# Mutating an antibody Fv against a bacterial TfoX/Sxy family protein

The target was a bacterial TfoX/Sxy family protein.

Target sequence: MSNKSEKAQFLQYVLSEVLADIDGISSRAMFGGYGIYKEGIIFAIIADEQLYFKVDQSNRSDYEQYGSHPFVYSQGKTKSTTMSYWELPADIQEDRHEIAKWVEKAYEVSKNRKKNK

Starting Fv, with VH and VL each numbered sequentially: VH: EVQLQESGPSLVKPSQTLSLTCSVTGDAVTNSQWSWIRKFPGNKLEYMGYIRVSGKAGYHPSLKSRISITRDTSKNQYYLQLNSVTTEDTATYYCASGNFSVWGAGTTVTVSS VL: DIVLTQSPATLSVTPGDSVSLSCRASQSVGILLHWYQQKSHESPRLLIKYTTELMSGIPSRFSGSGSGTDFTLSINSVETEDFGMYFCQQISSLPTTFGGGTKLEIK

Here is the predicted structure of the unmutated complex.
């Protein structure tokens, strides 16, 4: 059972532990969870006490190799097959050196999507 | 191209330990999550467990007390060990990639005295 | 555990017919559902992942639809190589579980 305190605790864990060494991180409440931004560009979301990073064709295989899955809204999704956020693998979440690389890649994916409109 | 091949005994006696090997070619066993799945007579599929890139394993709760999944990076293999088998463990055993896109050919194991 | 119920258990058709195979989940799995084909003496083959994404090399006559608890695999104009078993799998909750299968056989 998730409540307001548990959601805030997980967000604090993500900001202060998982992403502690990454500059320019901010968060914003959204749709039953949080959006996580780097330099004003969303690259991750938090839903159901799980952290998801932005994915496209360029990094999807990395997530699949670690047994990750895309995030899905539980109801009323209208987007066709675009699963643009995937669960950050536990192995990566626990590795400070790897997490920085995966954050940068997710940020680049988000940044390039906006550039290409 | 990743390929998976199971090997091990086709017959195991009740109460013994079933040990199977999955040989991985085309990628390092440390680069992905890998799984074991079995198919019972009657076409029921059961996910048994996995080994993560880190080497930590996870198991189906009903098997947790008697299952072990491990790997050997020098041989590029991962393993299934199932203790205290009964005739109910008779099945075809498959290894599979973590995203289930690649499966081994399967090996049929009969548990019988 | 999430139970997946596939129906019908057996579907007898003539090549050229179009068919739909059903998979129902005991609770919502969103779109986190895969479809497999297994022919005699072969391993399972992933056809469709995440409800609708056709795997590379799978003919376009195969398609998937649904969400939540109700899912459909459709085969438009069945060909002789399509006969065999079809399984659905949910990956929403651990442990991942499979349906009991639908056998597609020649009439």
């Amino acid at each position: 059972m998730s409540n307001k305190s548990e959601k805030a605790q997980f967000l604090q864990y993500v900001l202060s532990e998982v992403l502690a060494d990454i500059d320019g991180i901010s968060s914003r409440a959204m749709f039953g969870g949080y959006g996580i931004y780097k330099e004003g560009i969303i690259f991750a979301i938090i839903a159901d006490e799980q952290l998801y990073f932005k994915v496209d064709q360029s990094n999807r295989s990395d997530y699949e190799q670690y047994g990750s899955h895309p995030f899905v809204y539980s109801q009323g999704k209208t987007k066709s097959t675009t699963m643009s956020y995937w669960e950050l693998p536990a192995d990566i979440q626990e590795d400070r050196h790897e997490i920085a690389k995966w954050v940068e890649k997710a940020y680049e994916v988000s940044k390039n999507r906006k550039k290409n409109k | 191209e990743v390929q998976l091949q199971e090997s091990g005994p086709s017959l195991v006696k009740p109460s013994q330990t079933l040990s199977l090997t999955c040989s991985v070619t085309g990628d390092a066993v440390t680069n992905s999550q890998w799984s074991w799945i079995r198919k019972f007579p009657g076409n029921k599929l059961e996910y048994m467990g996995y080994i993560r890139v880190s080497g930590k394993a996870g198991y189906h709760p009903s098997l947790k007390s008697r299952i072990s999944i491990t790997r050997d990076t020098s041989k590029n293999q991962y393993y299934l060990q199932l203790n205290s088998v009964t005739t109910e463990d008779t099945a075809t055993y498959y290894c599979a990639s973590g995203n289930f896109s690649v499966w081994g050919a399967g090996t049929t194991v009969t548990v019988s005295s | 555990d999430i139970v997946l119920t596939q129906s019908p258990a057996t579907l007898s058709v003539t090549p050229g017919d179009s068919v739909s195979l059903s998979c129902r989940a005991s609770q919502s799995v969103g779109i986190l559902l895969h479809w497999y084909q297994q022919k005699s003496h072969e391993s399972p083959r992933l056809l469709i992942k995440y409800t609708t994404e056709l795997m590379s090399g799978i003919p376009s006559r195969f398609s998937g639809s649904g969400s939540g608890t109700d899912f459909t695999l459709s085969i438009n104009s069945v060909e002789t190589e399509d006969f065999g078993m079809y399984f659905c799998q949910q990956i929403s909750s651990l442990p991942t579980t499979f349906g009991g299968g639908t056998k597609l056989e020649i009439k």

All structures and outcomes were computed rather than measured, with effects on binding judged from the predicted interface.

## 1. VH Ser32Ala

Ser32, in CDR-H1, only grazed target Gln65. With alanine there, predicted binding was essentially unchanged, and the starting design remained the running best. Ala32 packed against Gln65, which suggested that a small side chain could serve here with or without a hydroxyl.

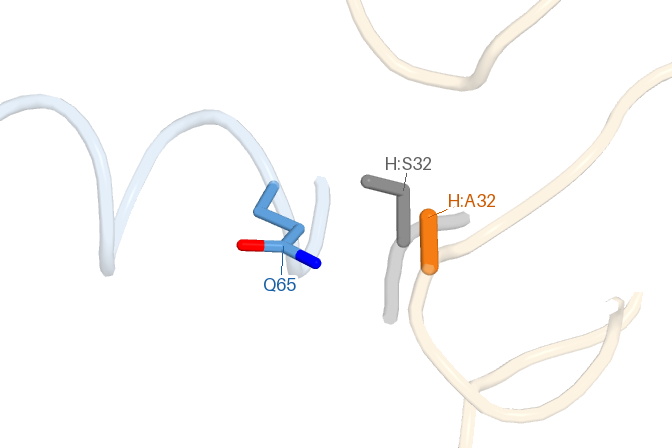
VH Ser32Ala beside target Gln65, with the old side chain in gray, the new one in orange and the target in blue. Dashes in these pictures mark polar contacts in a single prediction; the text follows the consensus of the predictions, so the two can differ.

## 2. VH Lys56Arg / VL Lys49Ile

VH Lys56, in CDR-H2, formed a salt bridge with target Glu94. VL Lys49, a framework residue, formed another with target Glu64 while lying near the like charge of target Arg60. The candidate ranked lower than the running best and was dropped.

Both replacements made only marginal contact with these partners, and the pose shifted, bringing VL Ile31 against target Thr81. Losing the salt bridges probably cost more than was gained by easing repulsion from Arg60, although neither mutation was tested alone.

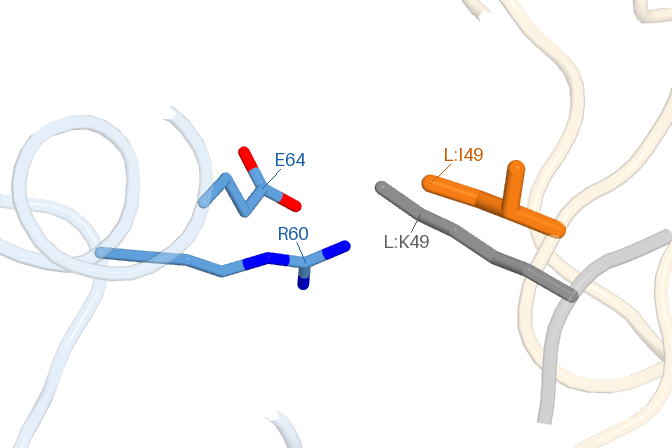
VL Lys49Ile with target Arg60 and Glu64.

## 3. VH Arg52Ile / VL Ser28Trp

VH Arg52, in CDR-H2, lay against target Asp91 and made a salt bridge to it, while VL Ser28, in CDR-L1, brushed target Ser74. Predicted binding was greatly reduced, and neither mutation was kept.

The Fv could not be placed reliably, so its new contacts were unknown. Isoleucine cannot pair with a carboxylate, making the loss of arginine a plausible cause, but the bulky tryptophan may also have contributed.

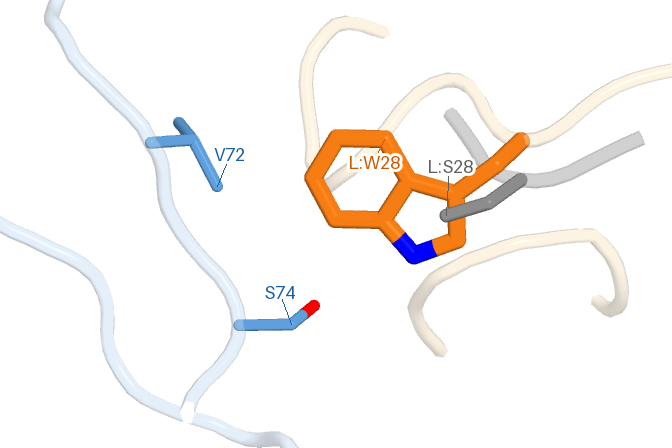
VL Ser28Trp near target Val72 and Ser74.

## 4. VH Arg52His

This candidate changed only Arg52, the salt-bridge partner of target Asp91. It ranked far lower than the running best and was discarded.

No dependable pose emerged, but a change at this position alone was evidently enough for a large drop. Histidine is shorter than arginine and mostly uncharged at neutral pH, so it probably supplied neither the reach nor the charge that suited Asp91.

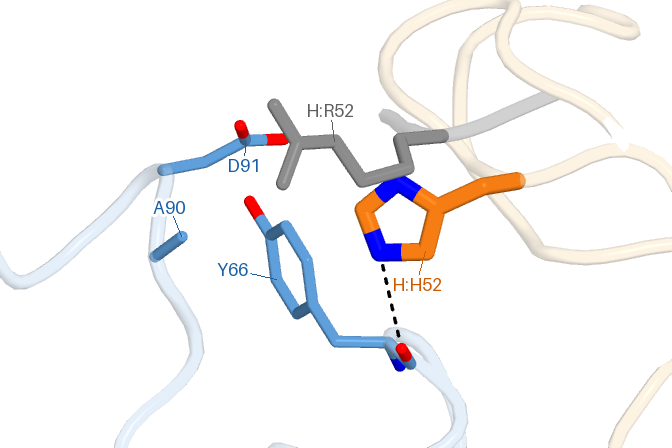
VH Arg52His with target Tyr66, Ala90 and Asp91.

## 5. VH Ser54His / VH Lys56Ser / VL Lys49Asn

VH Ser54, in CDR-H2, hydrogen-bonded to target Asp91 through both backbone and side chain. VH Lys56 and VL Lys49 paired with target Glu94 and Glu64, respectively. The combination was predicted to be very harmful, and the running best stood.

The pose was too uncertain to interpret. Removing both positive charges and putting a ring in place of a small hydroxyl likely spoiled the match to the acidic surface, though the blame could not be divided.

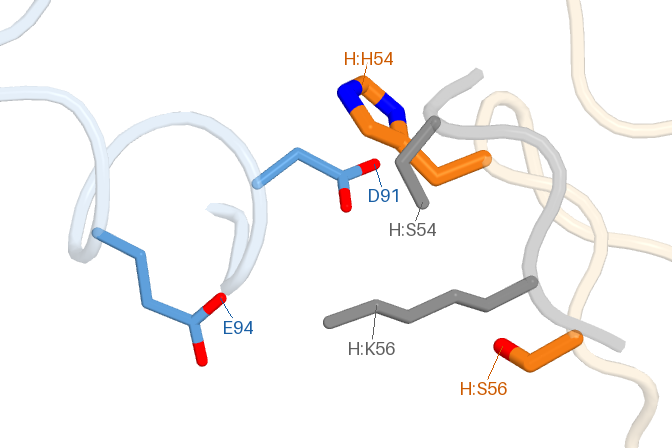
VH Ser54His/Lys56Ser with target Asp91 and Glu94.

## 6. VH Arg52Ser

The arginine that rested on target Asp91 and paired with its charge was shortened to serine. Predicted binding was reduced, so Arg52 stayed.

Again there was no trustworthy pose. Since a small polar residue also fell short, crowding alone seemed an unlikely explanation at this position. Serine, histidine and isoleucine all lack arginine's combination of length and positive charge.

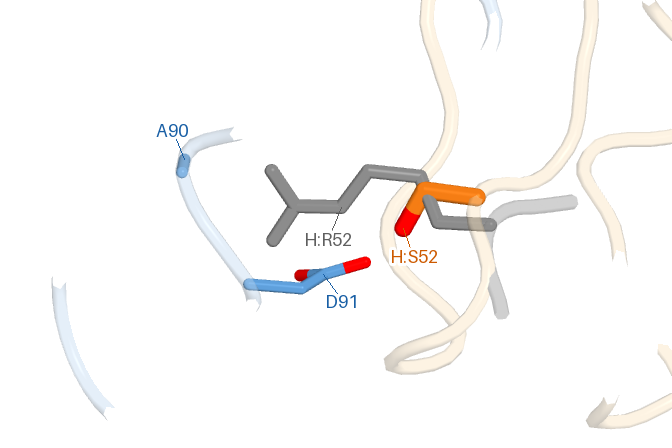
VH Arg52Ser beside target Ala90 and Asp91.

## 7. VL Gly30Asp

Gly30, in CDR-L1, made only glancing contact with target Val72. The candidate ranked about level with the running best and was not carried forward.

Asp30 hydrogen-bonded to target Thr82 and packed against it. In a shifted pose, VL Tyr50 gained packing and a hydrogen bond with target Glu64 but left target Pro70, VL Leu32 left Val72, and VH Arg52 lost its salt bridge to target Asp91. Gains and losses apparently cancelled, which also implied that the value of Arg52 did not rest wholly on that bridge.

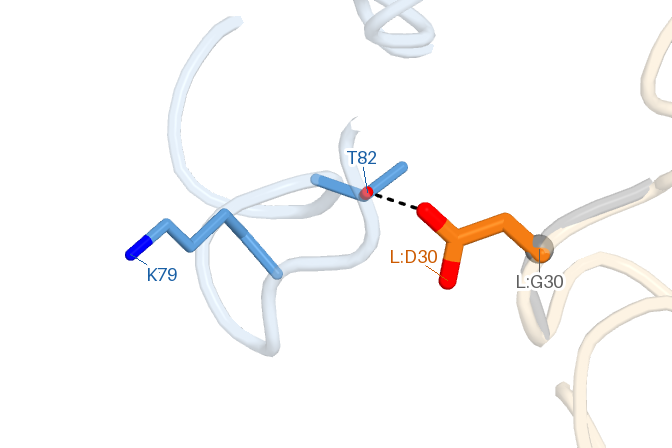
VL Gly30Asp with target Lys79 and Thr82, the old binder laid onto the new pose.

## 8. VL Leu32Tyr

Leu32, in CDR-L1, sat against target Pro70 and Val72. Tyrosine was predicted to be harmless but no help, and leucine was retained.

The larger ring kept those contacts and reached target Trp86. VL Tyr50 traded its packing on Pro70 for packing and a hydrogen bond with target Glu64, while VL Lys49 lost its salt bridge to that glutamate. The rearrangement may have offset the added aromatic contact.

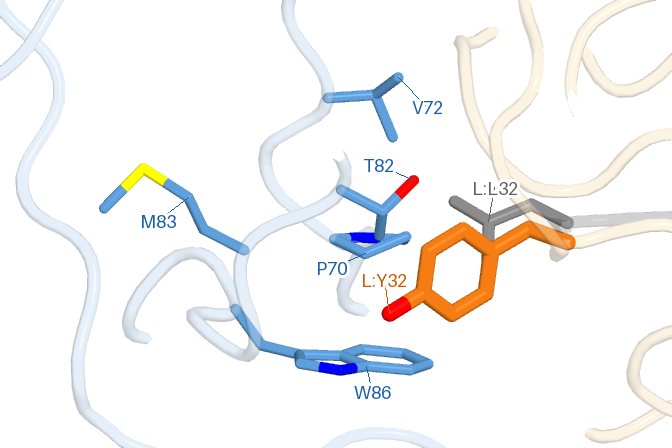
VL Leu32Tyr with target Pro70, Val72 and Trp86, the old binder superimposed on the new pose.

## 9. VH Asp27His / VH Val53Met / VL Thr52Tyr

VH Asp27, in CDR-H1, scarcely reached target Gln65. VH Val53, in CDR-H2, packed against target Tyr66 and hydrogen-bonded through its backbone to target Asp91. VL Thr52, in CDR-L2, had no consistent contact. This candidate ranked far lower and was set aside.

Its placement was unreliable. The longer methionine might have disturbed the loop that held Asp91, but the other mutations could not be excluded.

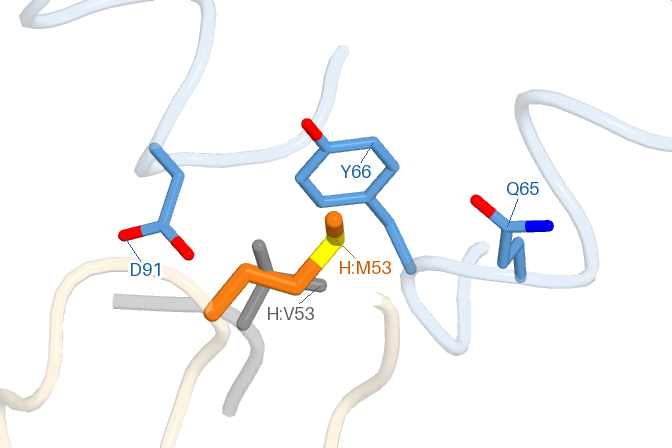
VH Val53Met with target Gln65, Tyr66 and Asp91.

## 10. VH Val53Ile / VL Tyr50Asn

VH Val53 contacted target Tyr66 and Asp91, and VL Tyr50, in CDR-L2, lay against target Pro70 and Trp86. Replacing both sharply reduced predicted binding, leaving the running best as it was.

No new contacts could be assigned with confidence. Asparagine offers no broad face for proline and tryptophan rings to rest on, which may explain the drop. The extra carbon of isoleucine could also have crowded Tyr66.

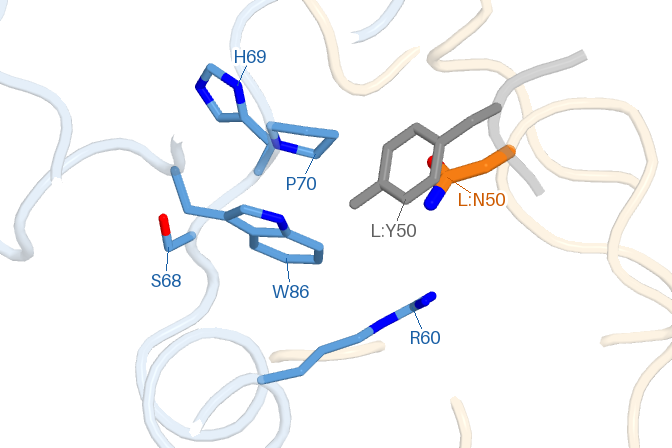
VL Tyr50Asn with target His69, Pro70 and Trp86.

## 11. VH Gly98Ala / VL Tyr50Trp

VH Gly98, in CDR-H3, lightly touched target Glu64 and Gly67, while VL Tyr50 covered target Pro70 and Trp86. Predicted binding improved, and this candidate became the running best.

Ala98 packed against target Gln65, and Trp50 kept the tyrosine's partners while adding target His69 and Met83. Elsewhere, VH Asp27 gained a hydrogen bond to Gln65 and VL Ile31 met target Thr81. Both mutations added nonpolar surface and probably filled the interface more closely, but neither could be credited alone.

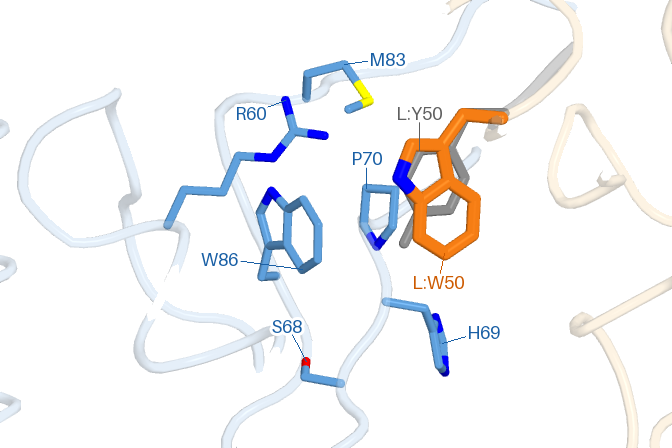
VL Tyr50Trp with target His69, Pro70, Met83 and Trp86.

## 12. VH Val53Arg / VL Ser28Asn / VL Lys49His

VH Val53 still engaged target Tyr66 and Asp91, VL Ser28 had no stable contact, and VL Lys49 paired with target Glu64 near target Arg60. Together the mutations were predicted to be strongly harmful, and none was adopted.

The prediction gave no clear pose. A long, charged arginine may have fitted poorly against Tyr66, and histidine would likely have weakened the pairing with Glu64. Every candidate that replaced Val53 fell far behind, though each carried other mutations too.

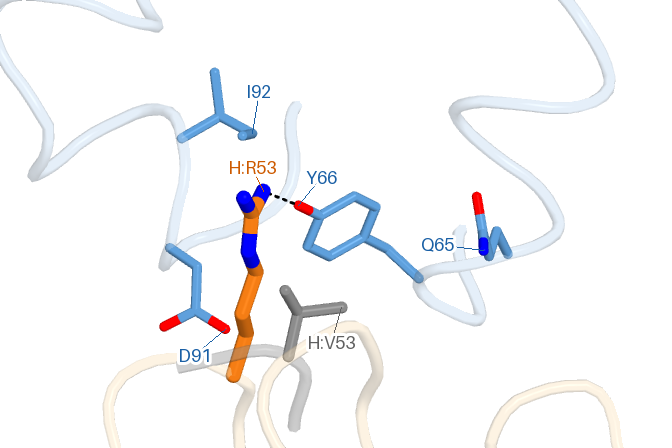
VH Val53Arg with target Gln65, Tyr66, Asp91 and Ile92.

## 13. VL Ile31Tyr

In the running best, Ile31 of CDR-L1 leaned on target Thr81. Tyrosine left predicted binding about the same and was not kept. Its ring packed against target Val72 instead, apparently exchanging one contact for another of similar worth.

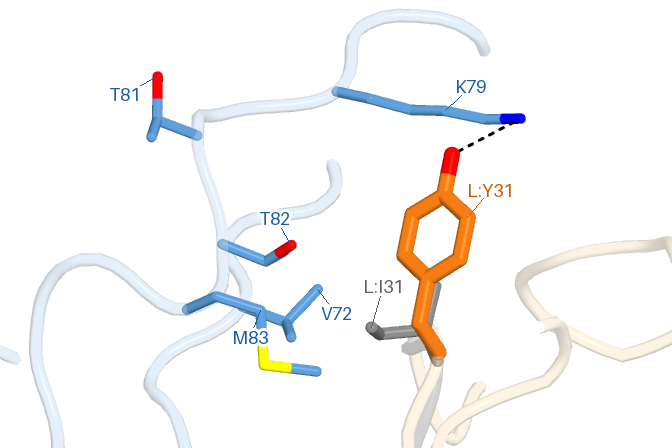
VL Ile31Tyr with target Val72, Thr81 and their neighbours.

## 14. VL Ile31Leu

The same isoleucine, resting on target Thr81, was changed to its isomer. The candidate ranked higher and took over as the running best.

Leu31 packed against target Val72, Ser80, Thr81 and Thr82, although VL Trp50 lost contact with target Met83. Leucine branches farther from the backbone than isoleucine and is more flexible than tyrosine, so shape rather than size probably let it settle across these strands.

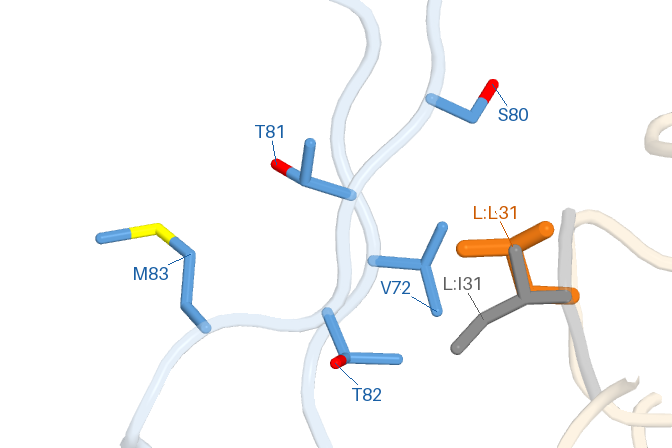
VL Ile31Leu with target Val72, Ser80, Thr81, Thr82 and Met83.

## 15. VH Gln33Leu / VL Trp50Tyr / VL Ser93Lys

VH Gln33, in CDR-H1, made a backbone-to-backbone hydrogen bond with target Gln65 and packed against target Tyr66. VL Trp50 lay on target His69, Pro70 and Trp86, and VL Ser93, in CDR-L3, had no persistent contact. The set was predicted to be helpful, and all three mutations entered the running best.

Leu33 preserved the glutamine's contacts, Tyr50 kept the tryptophan's packing and added a hydrogen bond to His69, and Lys93 found no steady partner. VL Ile91 replaced VL Leu32 against His69, and VH Ser32 switched its hydrogen bond with Gln65 to that residue's backbone. A more hydrophobic neighbour for Tyr66 or the new bond to His69 may have helped, but the effects were not separated.

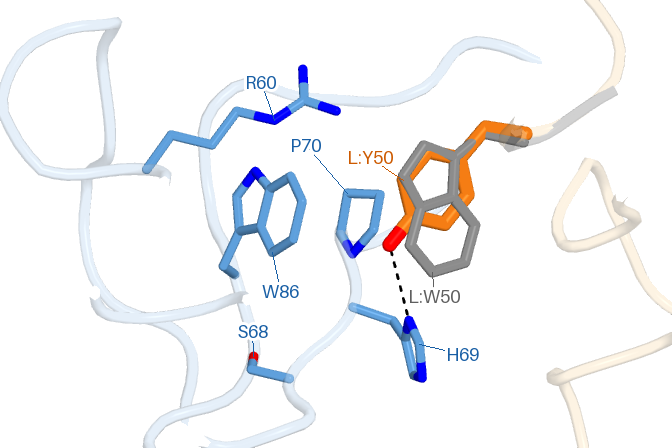
VL Trp50Tyr with target His69, Pro70 and Trp86.

## The best design

Candidate 15 was the best overall and ranked far higher than the start, with a confidently predicted interface. It carried VH Gln33Leu/Gly98Ala and VL Ile31Leu/Ser93Lys, VL position 50 having returned to tyrosine.

Final sequence: VH: EVQLQESGPSLVKPSQTLSLTCSVTGDAVTNSLWSWIRKFPGNKLEYMGYIRVSGKAGYHPSLKSRISITRDTSKNQYYLQLNSVTTEDTATYYCASANFSVWGAGTTVTVSS VL: DIVLTQSPATLSVTPGDSVSLSCRASQSVGLLLHWYQQKSHESPRLLIKYTTELMSGIPSRFSGSGSGTDFTLSINSVETEDFGMYFCQQISKLPTTFGGGTKLEIK

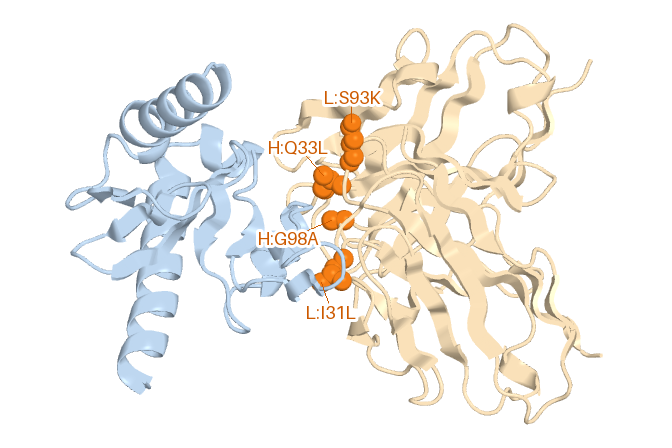
The final complex, with the target in pale blue, the binder in pale orange and side chains that differ from the start as orange spheres.

## What the predictions favored

At target Asp91 and Glu94, the predictions favored keeping CDR-H2 intact: long, positive Arg52 and Lys56, a small hydrogen-bonding Ser54, and compact Val53 against target Tyr66. The evidence was firmest for Arg52, the only one mutated alone. VL Lys49 and Glu53 supplied complementary charges for target Glu64 and Arg60.

Around target Gln65 and Tyr66, the favored design combined hydrogen bonds from VH Asp27, Asn31, Ser32 and the Leu33 backbone with nonpolar packing from VH Leu33 and Ala98.

On the patch formed by target His69, Pro70, Val72 and Trp86, the predictions favored an aromatic ring at VL position 50, supported by hydrophobic VL Leu32 and Ile91. Leucine at VL position 31, spanning target Val72 and Ser80 to Thr82, was the only gain traced to a single mutation. Tyrosine at VL position 31 or 32 brought no advantage.

The predictions argued against replacing VH Arg52 and, less certainly because the mutations came in groups, against enlarging VH Val53 or Ser54, replacing VH Lys56 or VL Lys49, or removing the ring at VL position 50.